The target is a DUF2283 domain-containing protein from Chryseobacterium: MKVFDYQNQDGKFIFISKDFPKSIEEKEVNLPKSIVIDYEIKHNATTHELHIKESRNGNILVYDVTNLSHNTLQKLIEDIKKSIRMNNFYLHKHFIPVS

The starting design is a 94-residue minibinder: SELNRRLKRLRPVGVTKEEKSRVKNRISSLSTDEERERYVERLENAIFRAQKNGDIARAKRFARQLAVAAILVEKDEMEMLMYIDAIESIMALN

Predicted complex (target, then binder):
């Protein structure tokens, strides 16, 4: 059973996961907010996956978020959306100027 | 701190006491973080629309308000530095 949690910190997300009972150790991933450019939630019959597109090479990071309550998942999505909005505003002004 | 140094450099962008007070009053009237984020988003969109219309003076005016708003909603240091970089780019437009 996959257990997922997150923290919204200065400049980064911290994703914490366990793959119980395969491991009792927490795996911690630090994801800089500045590299998050898109997201998608994919719903399968039994799972919910968060897909995050990063700015370098367009890599897709995938996290099983099935255990999150509806309210917690919505808060995570809103926090990700804020990061993407800010990144798009920043990139638009520095790397893809409006002419 | 780096943030404080960057904020001091933005002082030449011409934020008036009246503009600062207007943004402060507006943000003080908002009761949730979601409302404050929507206000920030509206300023970002206003800048984009002004630039698309070629109204550089209006884009700069909204950029000054965004600088004040980002400080008042307490964006984290990394976010604030990104806003400062973007605002400086807008203020450099001719």
């Amino acid at each position: 059973m996959k257990v997922f949690d997150y923290q919204n910190q200065d400049g980064k997300f911290i994703f914490i996961s366990k793959d119980f009972p395969k491991s009792i150790e927490e795996k911690e991933v630090n994801l800089p907010k500045s590299i998050v450019i898109d997201y998608e939630i994919k719903h399968n019959a039994t799972t919910h996956e968060l897909h995050i597109k990063e700015s370098r090479n367009g890599n897709i990071l995938v996290y099983d978020v099935t255990n999150l309550s509806h309210n917690t998942l919505q808060k995570l999505i809103e926090d990700i959306k804020k990061s993407i909005r800010m990144n798009n505003f920043y990139l638009h002004k520095h790397f893809i100027p409006v002419s | 701190s780096e943030l404080n140094r960057r904020l001091k450099r933005l002082r030449p962008v011409g934020v008036t006491k009246e503009e600062k007070s207007r943004v402060k009053n507006r943000i003080s009237s908002l009761s949730t973080d979601e409302e404050r984020e929507r206000y920030v988003e509206r300023l970002e969109n206003a800048i984009f629309r002004a630039q698309k219309n070629g109204d550089i003076a209006r884009a700069k005016r909204f950029a000054r308000q965004l600088a004040v708003a980002a400080i008042l909603v307490e964006k984290d240091e990394m976010e604030m530095l990104m806003y400062i970089d973007a605002i400086e780019s807008i203020m450099a437009l001719n």

The site centers on a helical stretch of the target, with basic K82 and R85 at one end, hydrophobic M86, F89 and Y90 in the middle, and H92 and K93 leading into a loop that carries I96. Target Q9, D10, G11 and K33 form an adjoining patch. The binder meets this surface mainly with helices 3 and 5 and the loop before helix 5. All structures and binding outcomes here are computed, not measured.

We begin with the starting design as the running best and make E79D in helix 5, where the glutamate rests against target M86. In this binder, E79D reduces predicted binding. The candidate has no reliably placed complex to inspect, but aspartate keeps the charge and is one carbon shorter, so reach may matter in this setting. E79 stays.

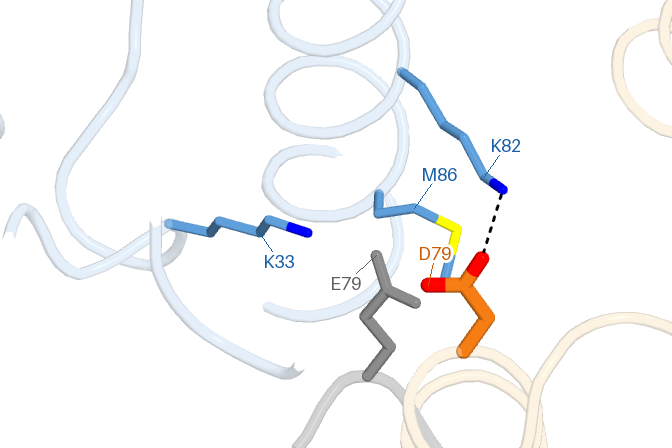
Binder E79D beside target K33, K82 and M86, with the old side chain in gray, the new one in orange and target residues in blue. Only one of the repeated predictions is pictured each time, with dashes for its possible hydrogen bonds; some don't hold up in repeat predictions, and the text doesn't count them.

I47Q replaces a helix 3 isoleucine that lies against target F89. Its predicted effect on binding, judged against the running best, is a reduction. Where the glutamine would sit is uncertain, though a polar amide is plausibly a poorer partner for an aromatic ring than a branched hydrocarbon. We keep I47.

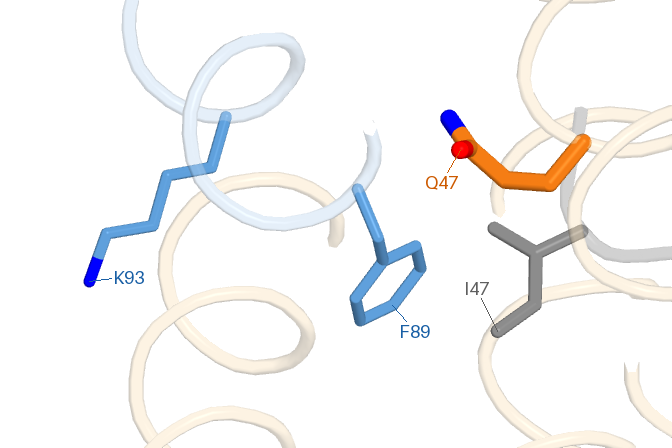
Binder I47Q with target F89 and K93.

Also in helix 3, E37T changes a glutamate that touches target K82 and forms a salt bridge with target R85. In this variant, the binder's modelled hold on the target is weaker. No dependable pose emerges. Threonine cannot supply a negative charge to these basic residues, which may explain the loss, and E37 remains.

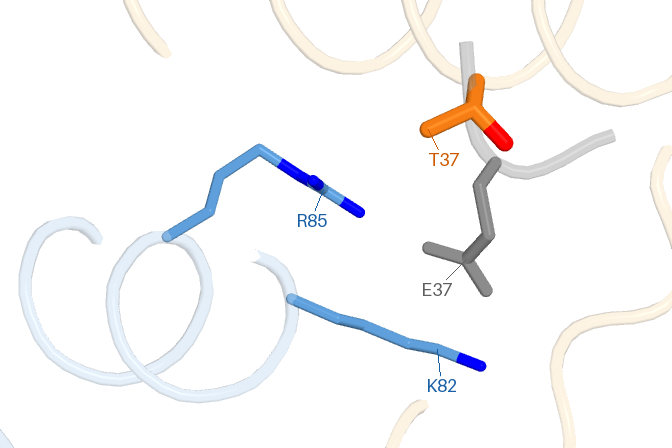
Binder E37T with target K82 and R85.

A86M enlarges a helix 5 alanine that nestles against target F89, Y90 and K93, its backbone hydrogen bonded to target H94. The A86M variant is expected to bind the target worse. Its placement is unclear, but a long side chain may hold apart helices that alanine lets approach closely. A86 is retained.

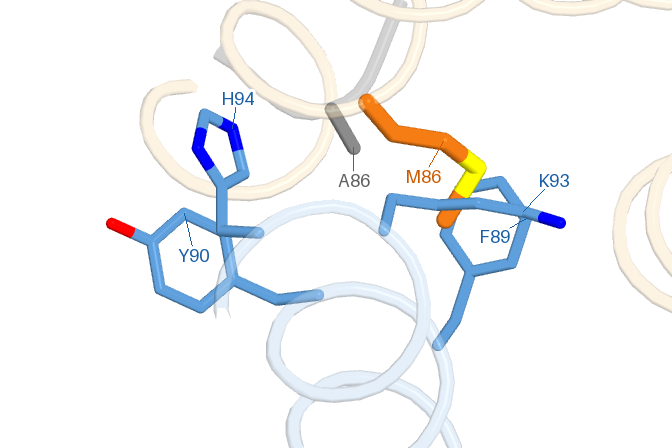
Binder A86M, laid onto the earlier design's pose, with target F89, Y90, K93 and H94.

The next candidate combines K20L in helix 2 with V40M and F48K in helix 3. K20 has no lasting target contact, V40 grazes target R85, and F48 leans on target H92. Together, the substitutions reduce predicted binding, and we drop them. The complex is too uncertain to read. Losing the aromatic contact is a possible cause, but any of the three could contribute.

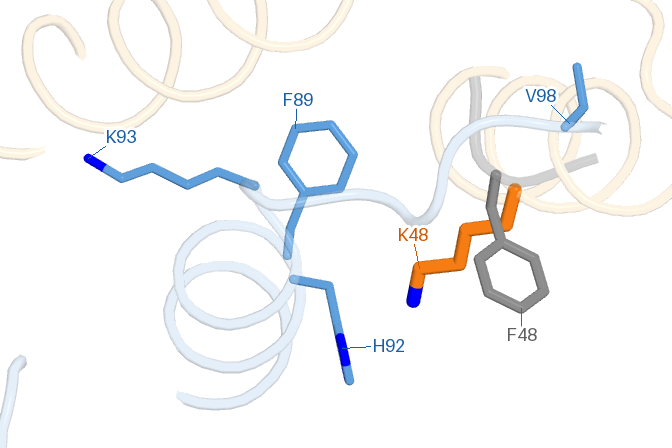
Binder F48K with target F89, H92 and K93.

Q51F replaces a helix 3 glutamine that lies against target K93 and hydrogen bonds to it. The computed effect on binding is an improvement. F51 now meets target F95, as does binder F48, while binder E37 and E74 gain salt bridges to target K82. Added hydrophobic contact with the target's loop may help, as may these more distant adjustments. The Q51F design becomes the running best.

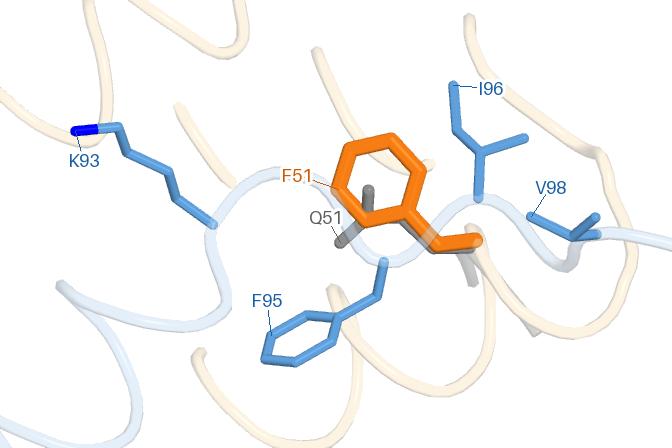
Binder Q51F with target K93, F95 and I96.

V40K puts a lysine in helix 3 where valine only brushes target R85. In the V40K variant, the binder's predicted hold is stronger. K40 sits near target K82 and R85, where like charges should repel, so its own contacts do not explain the gain. Elsewhere, binder D76 gains a hydrogen bond to the backbone of target D10, and binder E79 settles against target K33. We carry V40K forward with Q51F.

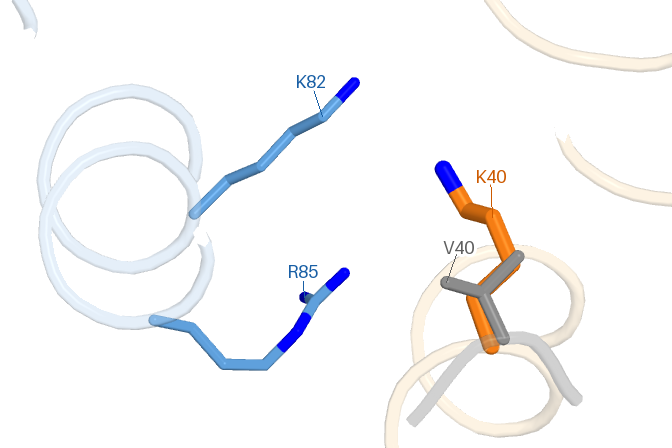
Binder V40K with target K82 and R85.

In helix 5, M82S shortens a methionine that packs against target Y90. This variant is predicted to bind far worse, and it finds no convincing position on the target. Small, polar serine probably leaves the tyrosine poorly covered, so M82 stays.

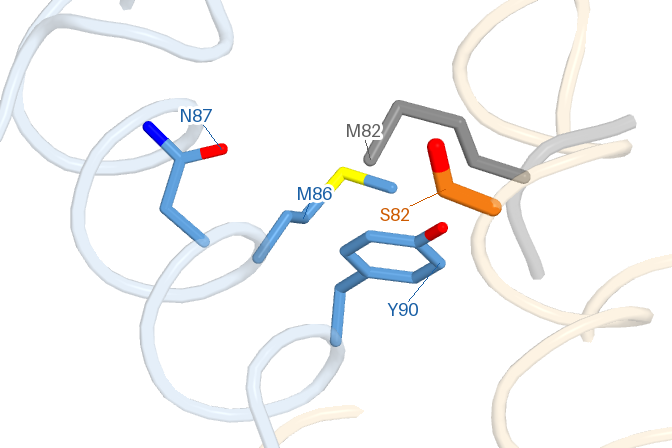
Binder M82S with target M86, N87 and Y90.

F51Q restores the original glutamine in place of a phenylalanine that, in the running best, touches target I96. In this binder, F51Q leaves predicted binding about the same. Q51 hydrogen bonds to the backbone of target K93, and binder S89 and I90 gain contact with that lysine. These interactions may offset the lost ring, whose earlier advantage seems to depend on the surrounding sequence. The running best keeps F51.

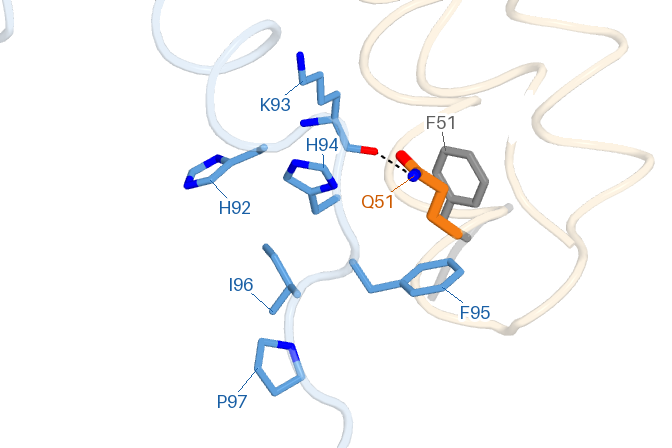
Binder F51Q with target K93, F95 and I96.

E37W, K40E and D85V arrive together. Binder E37 forms salt bridges with target K82 and R85, K40 lies near the same pair, and D85 in helix 5 hydrogen bonds to target Y90 and pairs with target K93. The predicted effect on binding is a large reduction. E40 gains a salt bridge to target R85, but W37 and V85 offer only packing, and binder E74 loses its bridge to target K82. The lost polar interactions may outweigh the new one, although the causes cannot be separated. None of the three is kept.

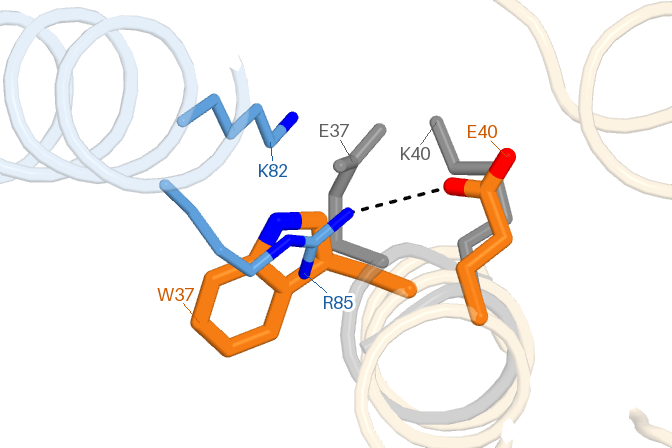
Binder E37W and K40E with target K82 and R85.

L66M alters a leucine that reaches from helix 4 to target F89. The binder's computed hold on the target is weaker in this variant. Methionine makes no consistent target contact, suggesting that branched leucine fits against the ring better than a flexible chain does. L66 remains.

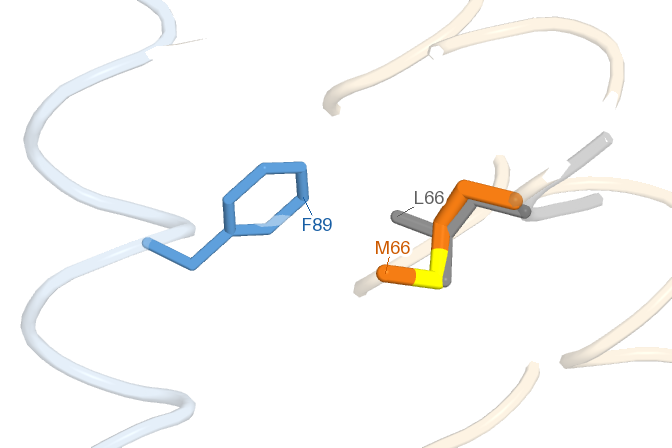
Binder L66M with target F89.

E37D shortens the helix 3 glutamate that bridges to target K82 and R85. The variant is expected to bind about as well as the running best. D37 gives up target K82 but retains the salt bridge to R85. Set beside E37T, this suggests that charge matters more than length here. We continue with E37.

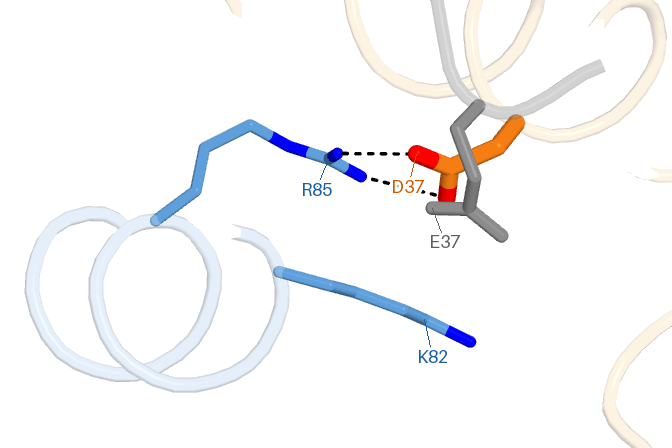
Binder E37D with target K82 and R85.

Another candidate joins E44D in helix 3 to M78K and E79F in helix 5. E44 bridges to target R85 and touches F89, M78 covers target D10 and G11, and E79 contacts target M86 while pairing with K33 and K82. In this binder, the set sharply reduces predicted binding and is discarded. With no trustworthy pose, we can only suspect that removing an acid, shortening another and adding a lysine suits this basic site poorly.

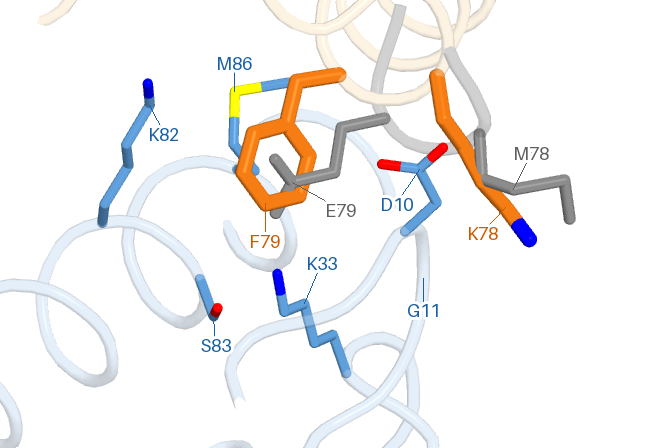
Binder E79F and M78K with target D10, G11, K33, K82 and M86.

E44F, I47A and F48S rework the face of helix 3, where E44 meets target R85 and F89, I47 meets target F89, and F48 meets target H92. Judged against the running best, the modelled effect is a large reduction in binding. The new contacts cannot be assigned. Removing a salt bridge while shrinking two hydrophobic side chains probably undermines this face, and we keep the original residues.

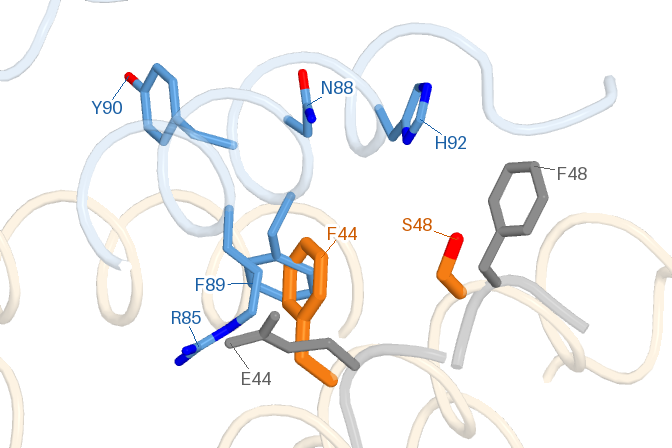
Binder E44F and F48S, laid onto the earlier design's pose, with target R85, F89 and H92.

Next come K52E, E79D and L93A. Neither K52 in helix 3 nor L93 in the binder's tail contacts the target steadily, while E79 lies against target K33 and M86 and bridges to K33 and K82. In this variant, the predicted hold is stronger. D79 keeps the K33 bridge and the M86 contact, E52 still has no steady partner, and A93 skims target I96. Binder D76, M82 and S89 gain packing against target Q9, M86 and K93, respectively, which may reflect a closer fit. Since E79D alone fared worse in the starting design, its effect may depend on context, or its companions may supply the gain. All three enter the running best.

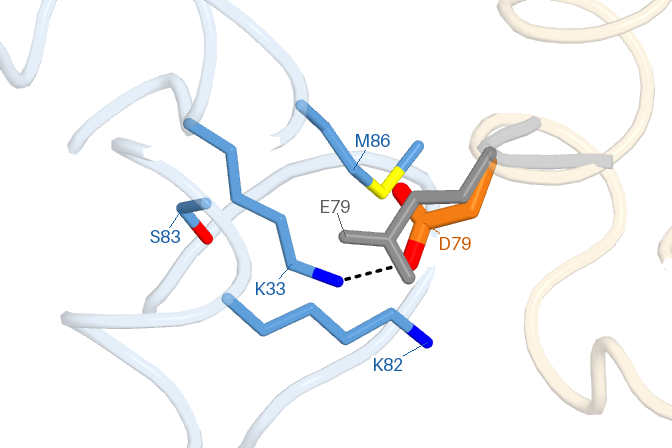
Binder E79D with target K33, K82 and M86.

Y83W, D85G and A86L all fall in helix 5. Y83 hydrogen bonds to target R85 and touches M86 and F89, D85 hydrogen bonds to target Y90, and A86 sits against target F89 and Y90. The variant is predicted to bind far worse. W83 and L86 keep their hydrophobic partners, but those hydrogen bonds vanish and binder L66 loses target F89. Extra bulk may crowd the interface, consistent with A86M, and glycine may loosen the helix. We set the group aside.

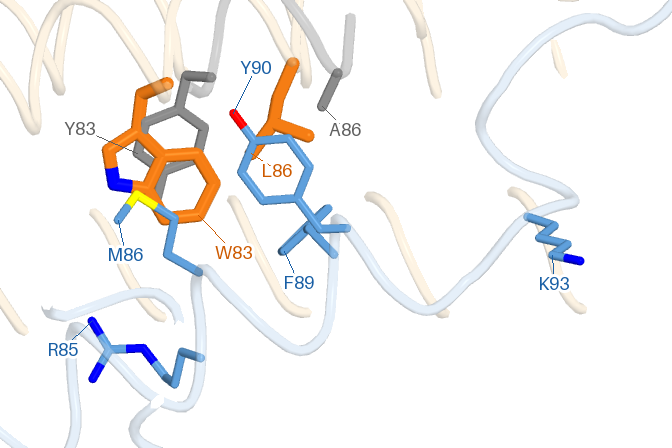
Binder A86L and Y83W with target R85, M86, F89 and Y90.

E19D shortens a helix 2 glutamate with no regular target contact. In this binder, it does not appreciably alter predicted binding. D19 likewise stays clear of the target, which probably explains the result, and the running best is unchanged.

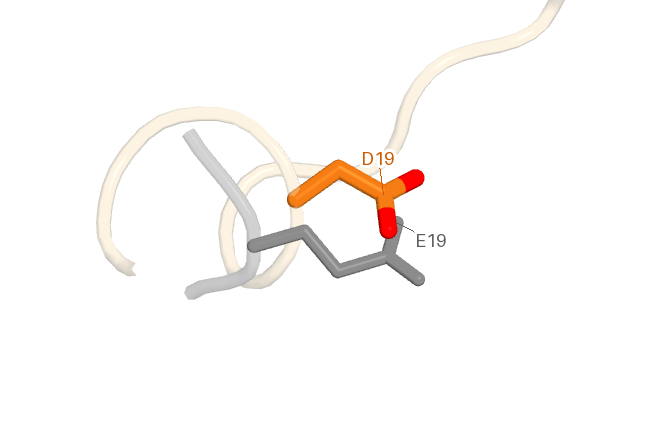
Binder E19D, with no target residue close enough to be drawn.

S89T adds a methyl group to a helix 5 serine that touches target K93. The computed effect on binding is a reduction. T89 still touches that lysine, so the local contact offers no explanation. Farther away, binder D76 loses its hydrogen bond to the target D10 backbone, and binder D79 switches its salt bridge from target K33 to K82, hinting at a shift in seating. S89 stays.

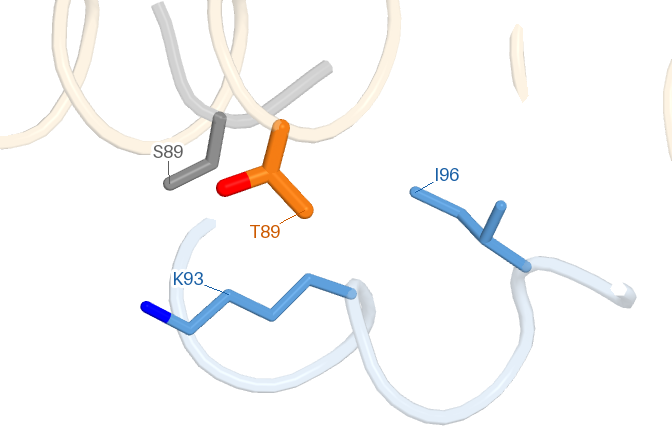
Binder S89T with target K93 and I96.

E44K, F48L and F51Y change helix 3, where E44 pairs with target R85 and touches F89, F48 rests on target F89 and H92, and F51 contacts target I96. The binder's predicted hold is much weaker in this variant, and no reliable arrangement is found. Reversing the charge beside R85 is a plausible cause, though the aromatic substitutions may share responsibility. None is adopted.

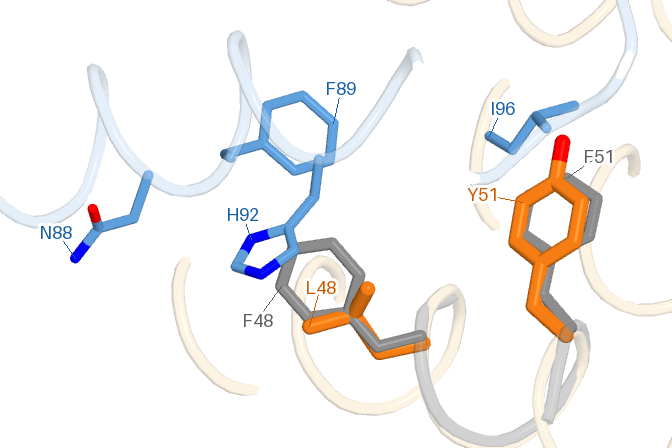
Binder F51Y and F48L, laid onto the earlier design's pose, with target F89, H92 and I96.

The best design overall carries V40K, Q51F, K52E, E79D and L93A. It is predicted to bind far better than the starting design, with a confidently modelled interface.

Its sequence is: SELNRRLKRLRPVGVTKEEKSRVKNRISSLSTDEERERYKERLENAIFRAFENGDIARAKRFARQLAVAAILVEKDEMDMLMYIDAIESIMAAN

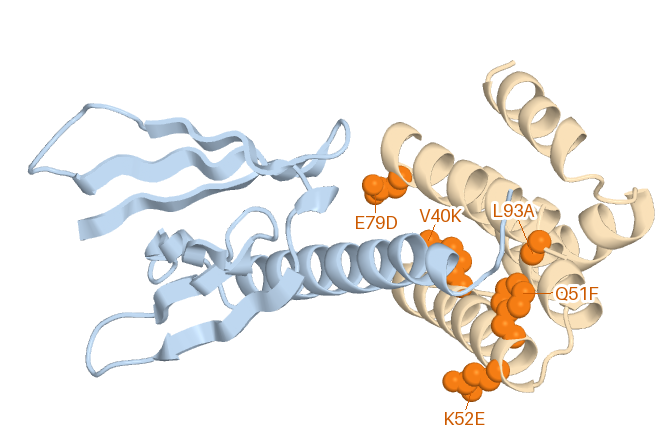
The whole final complex, with the target in pale blue, the binder in pale orange and side chains that differ from the start as orange spheres.

For this target, the predictions favor a closely fitted hydrophobic center bordered by acids. Binder I47, F48, L66, Y83 and I90 surround target F89, binder M82 covers target M86 and Y90, and small residues suit binder positions 86 and 89. Target K82 and R85 call for negative partners, supplied by binder E44, E74 and either glutamate or aspartate at 37. Binder D76 and an acid at 79 engage target K33, while binder D85 hydrogen bonds to target Y90. Binder position 51 can accept phenylalanine or glutamine, and lysine is favored over valine at 40 for reasons its contacts leave open. The predictions argue against removing the interface acids, putting polar residues in the hydrophobic center, or adding bulk where helix 5 lies close to the target.